The target was glutaredoxin, with this sequence: MAGRLDRTIRHADFAPMAKIEMYTQPWCPYCDRARALLTRKGAAFEEKEAPNGSALRKEAQERSGRTSVPQIFIDGASIGGSDELAALDRAGKLDALLVG

The starting design was a 72-residue minibinder: QLPYPINDVSDEEFTRIYKISEEASEEIDEILLSKGFSEKEAARNYFVILVNIYKLKGVTSKEEMLEELRKL

Predicted complex (target, then binder):
């Protein structure tokens, strides 16, 4: 029984990973916190630097309805910012979202 | 290499350090540039450095935090 389980690899190793996007800016501690949380989870993400007044900031506002950064999207769905991401993790709901 | 990740503080501690960073933003930038950080390196690393000062030294006043930062 036991010797064959290691060969099957954990089922999560082959699951599709979610596409994650984060709009950020320099000098942003909440961006740093969101980044650290995703990194701790082993999640890859695309970081889109969106300083105030930039085209990317306008894009983030249009997609999220919010003016602040960070703004996180998982598989295109607006998650919100650092607080919302952390709240999902505390509720035990974030890991499932990261696997797609 | 810093021993504490940025999320190793409570929300209350994070908010306290964040308020200091806002009040002292020009001073922090000047200090880090004087220590050889590029603007990009300073912008990316300053907050985790402040978290580590808090965790290692226990200081939370603006003046004490800046004093510790200058020692780096």
């Amino acid at each position: 029984m036991a010797g064959r389980l290691d060969r099957t690899i954990r089922h999560a190793d082959f699951a599709p990973m979610a596409k994650i996007e984060m709009y950020t800016q320099p000098w942003c501690p909440y961006c740093d916190r969101a980044r650290a949380l995703l990194t701790r989870k082993g999640a890859a993400f695309e970081e889109k630097e969106a300083p105030n007044g930039s085209a990317l900031r306008k894009e983030a506002q249009e997609r999220s309805g919010r003016t602040s950064v960070p703004q996180i999207f998982i598989d295109g769905a607006s998650i919100g910012g650092s607080d919302e991401l952390a709240a999902l993790d505390r509720a035990g709901k974030l890991d499932a979202l990261l696997v797609g | 290499q810093l021993p504490y990740p940025i999320n190793d503080v409570s929300d209350e501690e994070f908010t306290r350090i964040y308020k200091i960073s806002e009040e002292a933003s020009e001073e922090i930038d000047e200090i880090l540039l004087s220590k050889g950080f590029s603007e990009k390196e300073a912008a990316r690393n300053y907050f985790v450095i402040l978290v580590n000062i808090y965790k290692l030294k226990g200081v939370t006043s603006k003046e004490e935090m800046l004093e510790e930062l200058r020692k780096l």

The site centred on the target's Pro26, Trp27 and Cys28, in a loop, and the helical residues Pro29 and Tyr30 just beyond. Around this largely nonpolar patch lay the charged Asp32, Arg33, Arg35 and Glu47. The binder met it with a loop carrying Ile6 and with two helices. The first helix supplied Asp11, Phe14, Tyr18 and Asp29, and the second Ala42, Ala43, Arg44, Tyr46 and Phe47. Every structure and outcome described here was computed, and none was measured.

The first design changed the binder's Asp11 to Ala, Phe14 to Lys and Arg44 to Leu, and was predicted to bind more weakly than the start. Asp11 and Arg44 had formed salt bridges with the target's Arg33 and Glu47 respectively, while Phe14 had rested against its Pro29, Tyr30 and Arg33. The variant could not be placed reliably, so its contacts were unknown. Either the loss of the ion pairs or a charge in place of the aromatic ring could have been responsible.

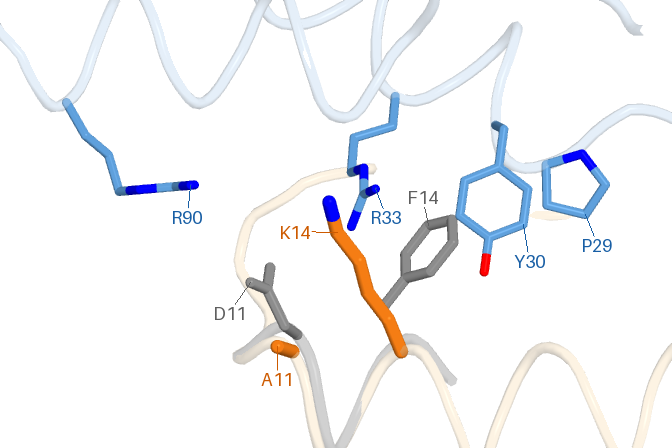
Phe14 to Lys and Asp11 to Ala, laid onto the earlier pose, with old side chains in gray, new ones in orange, and the target's Pro29, Tyr30, Arg33 and Arg90 in blue. These views use one predicted model apiece and draw its polar contacts as dashes; the text counts only contacts that most of the models share.

With the start still serving as the parent sequence, Ile6 to Leu, Ala42 to Phe and Tyr46 to Trp together reduced predicted binding. Ile6 had leaned on the target's Asp32, Ala42 on its Trp27, and Tyr46 on both Trp27 and Pro29. Two larger residues in the second helix may have crowded the target's tryptophan, though there was no trustworthy model in which to check.

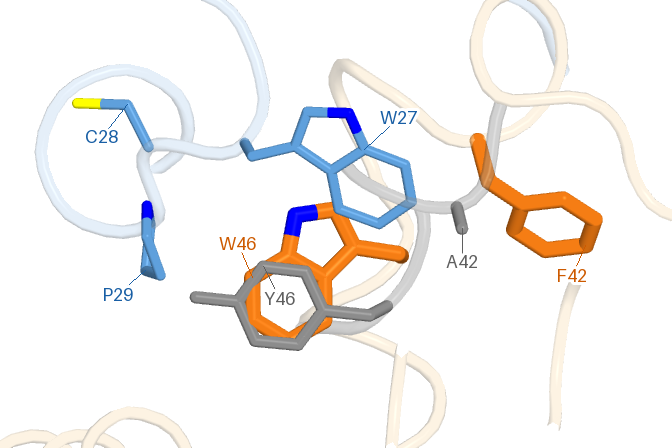
Tyr46 to Trp and Ala42 to Phe beside the target's Trp27, Cys28 and Pro29.

A design combining Ile6 to Leu, Asp11 to Glu and Glu39 to Asp came out behind in the prediction. Each mutation kept the chemistry but altered shape or reach: Ile6 against the target's Asp32, Asp11 in its bridge to Arg33, and Glu39, in the second helix, where it grazed Trp27. No convincing complex emerged, suggesting that geometry mattered at one or more of these positions.

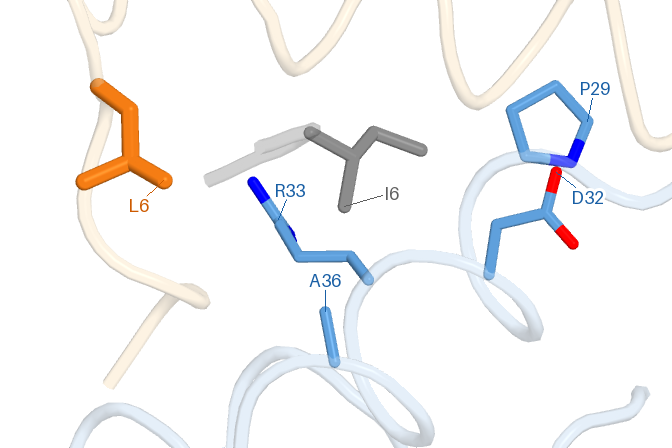
Ile6 to Leu, laid onto the earlier pose, with the target's Pro29, Asp32, Arg33 and Ala36.

Asn7 to Glu, paired with Asp11 to Gln, was predicted to impair binding. From the binder's loop, Asn7 had only brushed the target's Ala36, Leu37 and Arg40. Glutamine can hydrogen-bond but lacks the charge with which Asp11 paired with the target's Arg33. That was a plausible cost, although the variant's placement was too uncertain to confirm it.

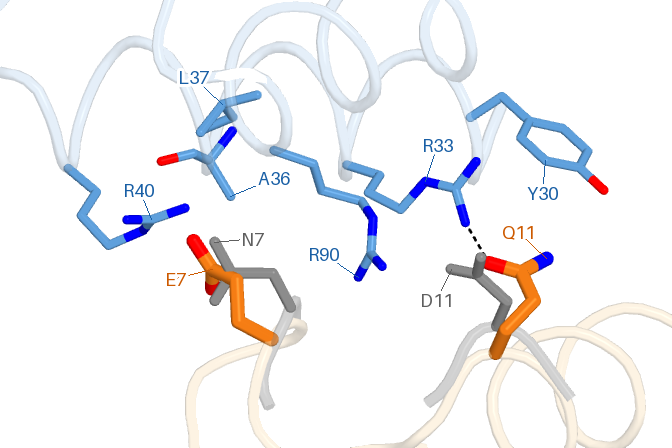
Asn7 to Glu and Asp11 to Gln near the target's Arg33, Ala36, Leu37 and Arg40.

When Phe14 to Leu was made alone, predicted affinity was much lower. The phenyl ring had reached from the first helix across the target's Pro29, Tyr30 and Arg33, and without it the binder found no dependable position. Leucine is also hydrophobic, so the likely requirement was a broad, flat face to lay against the proline and tyrosine rings.

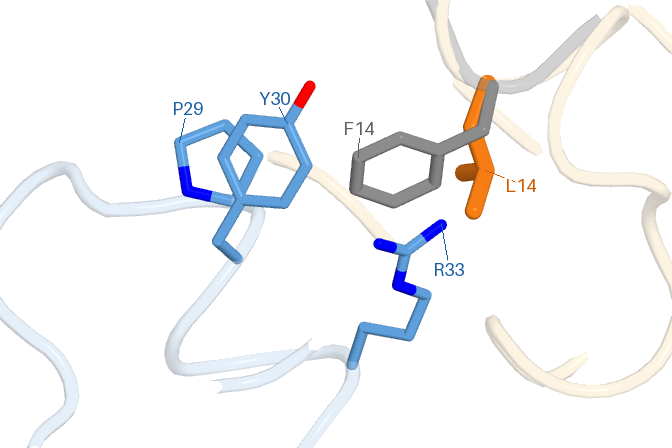
Phe14 to Leu, laid onto the earlier pose, with the target's Pro29, Tyr30 and Arg33.

Ile6 to Lys, Glu39 to Gln and Ala42 to Gly gave a design predicted to bind far more weakly. Lysine might seem a natural partner for the target's Asp32, where Ile6 had sat, but no credible pose supported such a pairing. Glycine removed the methyl group that met the target's Trp27 and may have loosened the second helix, while Glu39 had little contact to lose.

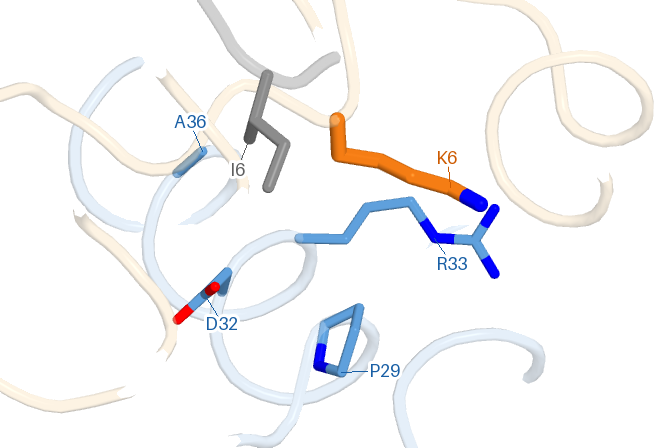
Ile6 to Lys, laid onto the earlier pose, near the target's Pro29, Asp32, Arg33 and Ala36.

With Asp11 to Glu, Tyr18 to Gln and Lys40 to Glu, predicted binding was reduced. Tyr18 had covered the target's Pro29 and Tyr30, and Asp11 had paired with Arg33, whereas Lys40 had no consistent partner. The new interface could not be modelled with confidence, but the missing ring and the lengthened acid were the natural suspects.

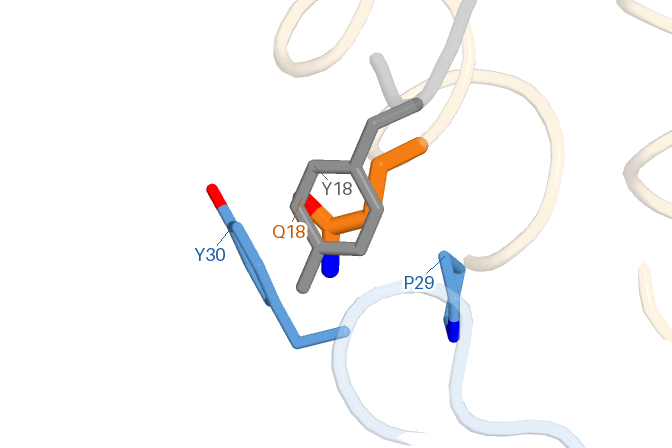
Tyr18 to Gln beside the target's Pro29 and Tyr30.

Asn7 to Leu, Thr15 to Glu and Ala43 to Lys were together predicted to improve binding, and this design became the parent sequence. Lys43 kept alanine's contacts with the target's Pro26 and Trp27 and added a hydrogen bond between its own backbone and that of Trp27. Leu7 had no lasting contact, and Glu15, like the threonine, only skimmed the target's Tyr30.

Elsewhere, the binder's Asp8 gained a salt bridge to the target's Arg40, and Ile6 moved from the target's Asp32 to its Ala36 and Thr39. The binder's Asp29 and Ala42 lost their contact with Trp27. The benefit may have come from this overall reseating, and could not be assigned to any one mutation.

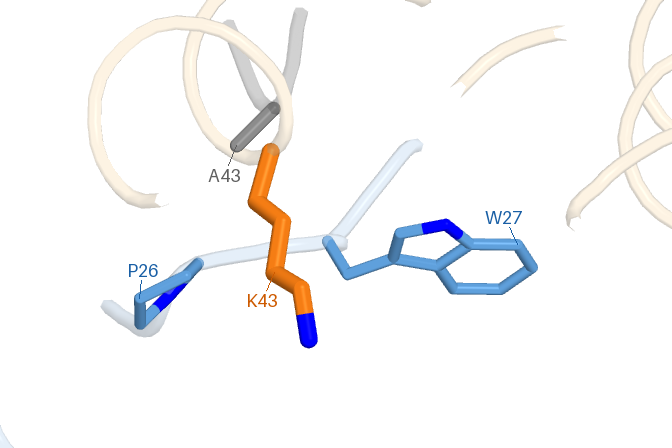
Ala43 to Lys beside the target's Pro26 and Trp27.

Pro5 to Ser, on its own, came out far ahead in the prediction and was carried forward. Neither residue held a steady contact with the target, but their neighbours in the loop shifted. Ile6 left the target's Ala36 and Thr39 for Asp32 and Arg33, and Leu7 settled onto Ala36. Farther along, the binder's Ser25 lost a contact with the target's Trp27. Proline restricts the backbone, so serine probably freed the loop to fit the target's helix more closely.

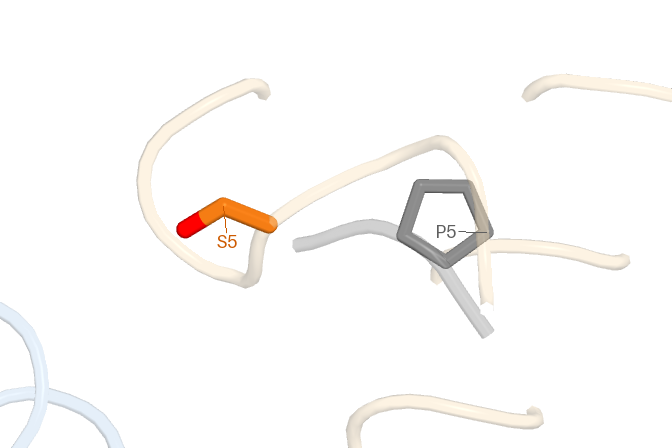
Pro5 to Ser, with the old binder laid onto the new pose and no target residue near enough to draw.

A design with Asp29 to Lys and Lys43 to Ala was predicted to bind more tightly, and took over as the parent sequence. In the models compared here, both aspartate and lysine at binder position 29 lay against the target's Trp27. Ala43 still met the target's Pro26 and Trp27 but gave up a salt bridge that Lys43 had by then made with Glu49. Lysine's long aliphatic stem and positive charge generally suit an indole ring better than a carboxylate does, which could explain the gain, though neither mutation was tested separately.

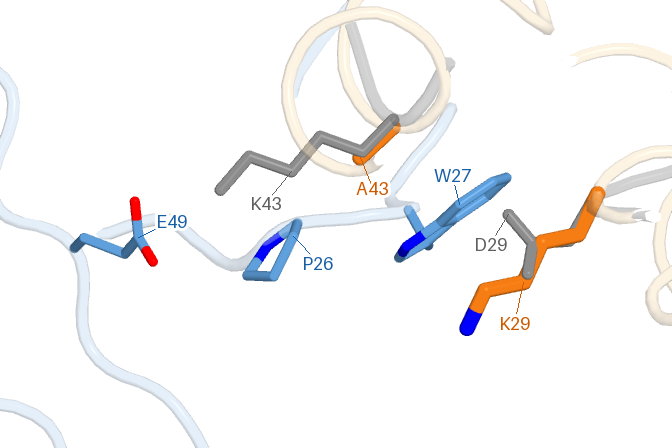
Lys43 to Ala and Asp29 to Lys with the target's Pro26, Trp27 and Glu49.

Ile6 to Tyr, Phe14 to Val and Lys29 to Val sharply lowered predicted affinity. They disturbed the loop's contact with the target's Asp32 and Arg33, the central packing on Pro29 and Tyr30, and the contact with Trp27, leaving no reliable pose. Given the earlier result with leucine, the still smaller valine at position 14 may have been enough to account for this.

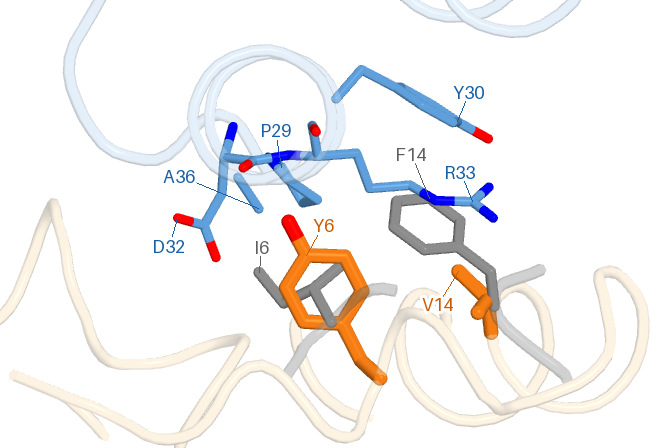
Ile6 to Tyr and Phe14 to Val among the target's Pro29, Tyr30, Asp32, Arg33 and Ala36.

The combination of Asp11 to Trp, Ser21 to Met and Ala43 to Ile was predicted to impair binding. Trp11 exchanged a salt bridge for broad packing on the target's Tyr30, Arg33, Ser82, Asp83 and Ala86. Met21 pressed on the target's Pro29, which serine had hardly reached, and Ile43 kept alanine's partners. The binder's loop also gained contacts with Arg33, including hydrogen bonds from the backbone of Ile6 and Val9. However, the binder's Arg44 parted from the target's Arg35 and Glu47, so the lost salt bridges may have outweighed the added surface.

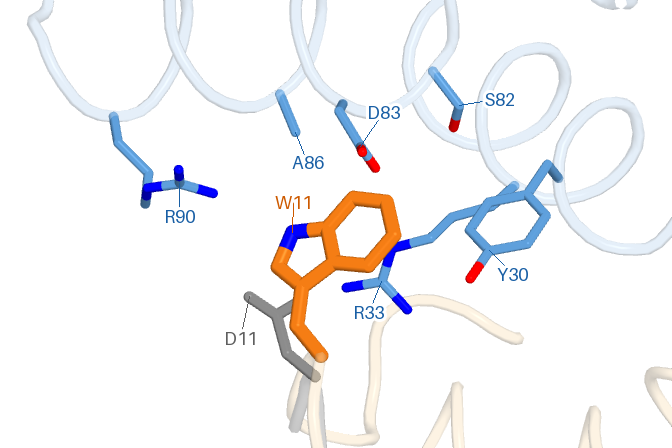
Asp11 to Trp with the target's Tyr30, Arg33, Ser82, Asp83, Ala86 and Arg90.

After Leu7 to Arg, Glu15 to Asp and Tyr18 to Glu, predicted binding was greatly reduced. In the parent sequence, Leu7 now lay on the target's Ala36, Leu37 and Arg40, Glu15 hydrogen-bonded to its Tyr30, and Tyr18 covered Pro29 and Tyr30. The variant had no well-defined placement. An arginine facing another arginine, a shortened acid and a charge on the nonpolar patch were all possible causes.

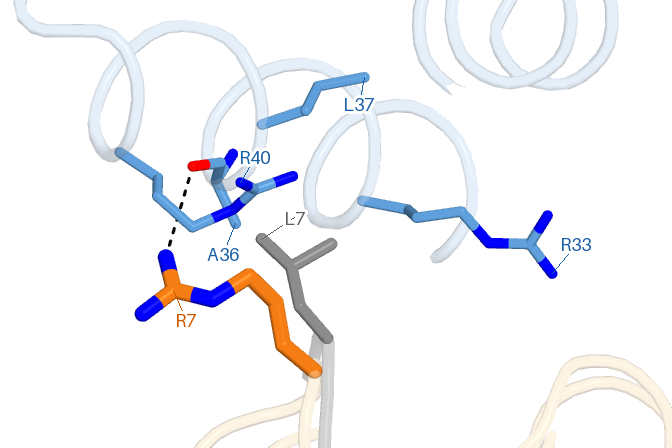
Leu7 to Arg near the target's Arg33, Ala36, Leu37 and Arg40.

Ala43 to Glu left predicted binding essentially unchanged, and alanine was retained. Glutamate kept the contacts with the target's Pro26 and Trp27 but came near the like-charged Glu49, which in turn gained a salt bridge from the binder's Lys40. The two effects may have cancelled at what seemed a tolerant position.

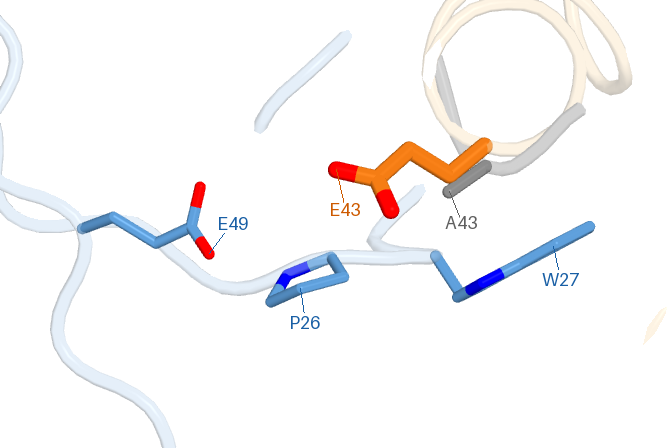
Ala43 to Glu beside the target's Pro26, Trp27 and Glu49.

The single mutation Ser21 to Phe came out behind in the prediction. Where serine in the first helix had just grazed the target's Pro29, phenylalanine lay against both Pro29 and Trp27, and the binder's Tyr46 gained hydrogen bonds to the target's backbone at Trp27 and Cys28. These contacts looked favorable and did not explain the result.

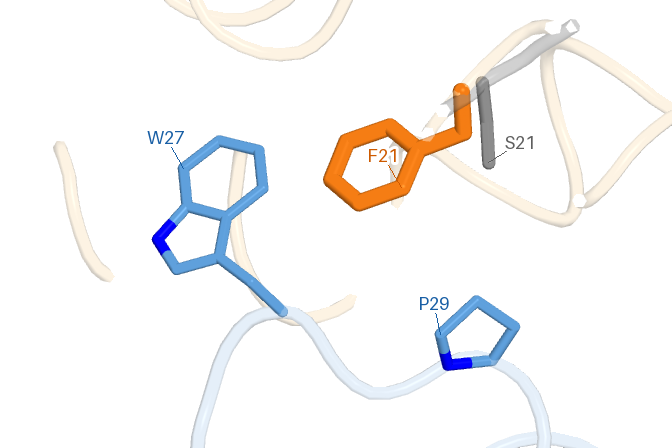
Ser21 to Phe beside the target's Trp27 and Pro29.

A design carrying Ile6 to His, Leu7 to Glu and Phe47 to Met was predicted to bind much more weakly. All three kept their partners on the target: Asp32 and Arg33 for His6, Ala36, Leu37 and Arg40 for Glu7, and Pro29 for Met47. Glu7 even added a salt bridge to Arg40, and the backbone of His6 and Val9 hydrogen-bonded to Arg33. The contacts alone therefore offered no explanation. Burying polar groups in place of hydrophobic ones may have been costly, as may removing the ring from the target's Pro29.

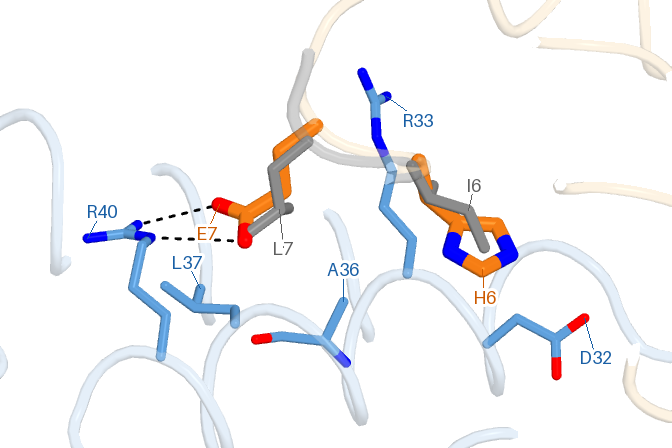
Leu7 to Glu and Ile6 to His with the target's Asp32, Arg33, Ala36, Leu37 and Arg40.

For Ile6 to Ala with Glu15 to Asp, predicted affinity was lower. Ala6 no longer held the target's Asp32 and Arg33, and the shorter Asp15 lost the hydrogen bond to its Tyr30. Leu7 slid off the target's Leu37 and Arg40 toward Asp32. New contacts from the binder's Tyr4 to Ala36, and from the Ala43 backbone to that of Trp27, apparently did not make up the difference.

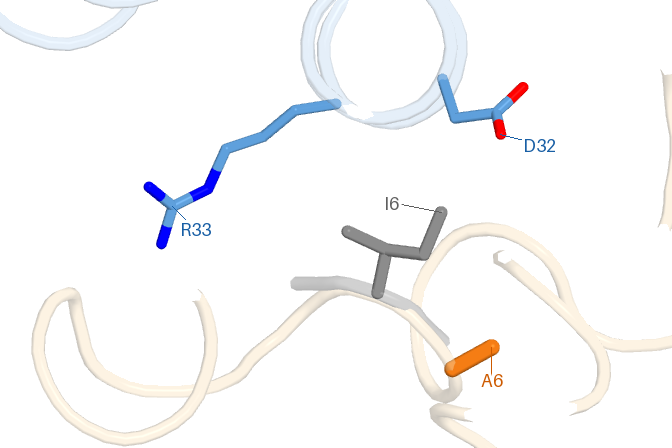
Ile6 to Ala beside the target's Asp32 and Arg33.

The best design overall carried Pro5 to Ser, Asn7 to Leu, Thr15 to Glu and Asp29 to Lys, with position 43 back at alanine. It had a confidently modelled interface and was predicted to bind far more tightly than the start.

Its sequence was: QLPYSILDVSDEEFERIYKISEEASEEIKEILLSKGFSEKEAARNYFVILVNIYKLKGVTSKEEMLEELRKL

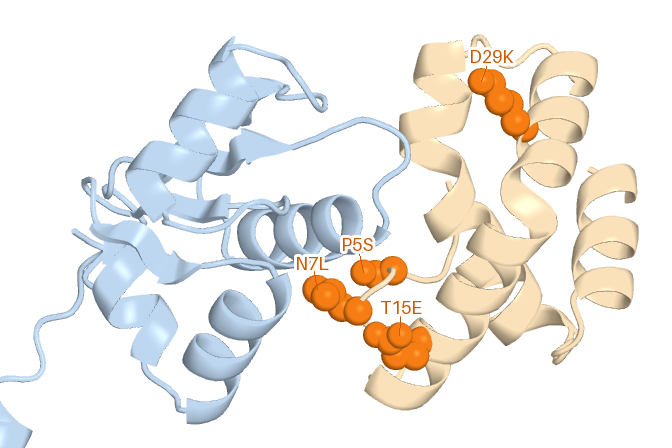
The whole final complex, with the target in pale blue, the binder in pale orange and the side chains that differ from the start as orange spheres.

Against this target, the predictions favored an aromatic core around Trp27, Pro29 and Tyr30, supplied by the binder's Phe14, Tyr18, Tyr46 and Phe47. The evidence was clearest for Phe14, the only one changed alone. Around that core they favored Asp11 and Arg44 opposite the target's Arg33 and Glu47, a glutamate at position 15 long enough to reach its Tyr30, and Lys29 and a small Ala42 against its Trp27. In the binder's loop they preferred serine to proline at position 5, with hydrophobic Ile6 and Leu7 lying along the target's helix. Position 43 accepted alanine and glutamate about equally.

The predictions argued against shrinking or charging the aromatic core, putting charged residues at binder positions 6 and 7, replacing Asp11, and adding bulk at position 21, although most of these cautions rested on combined mutations. Extra contacts were no guarantee of higher predicted affinity, and several designs that gained them still fell behind.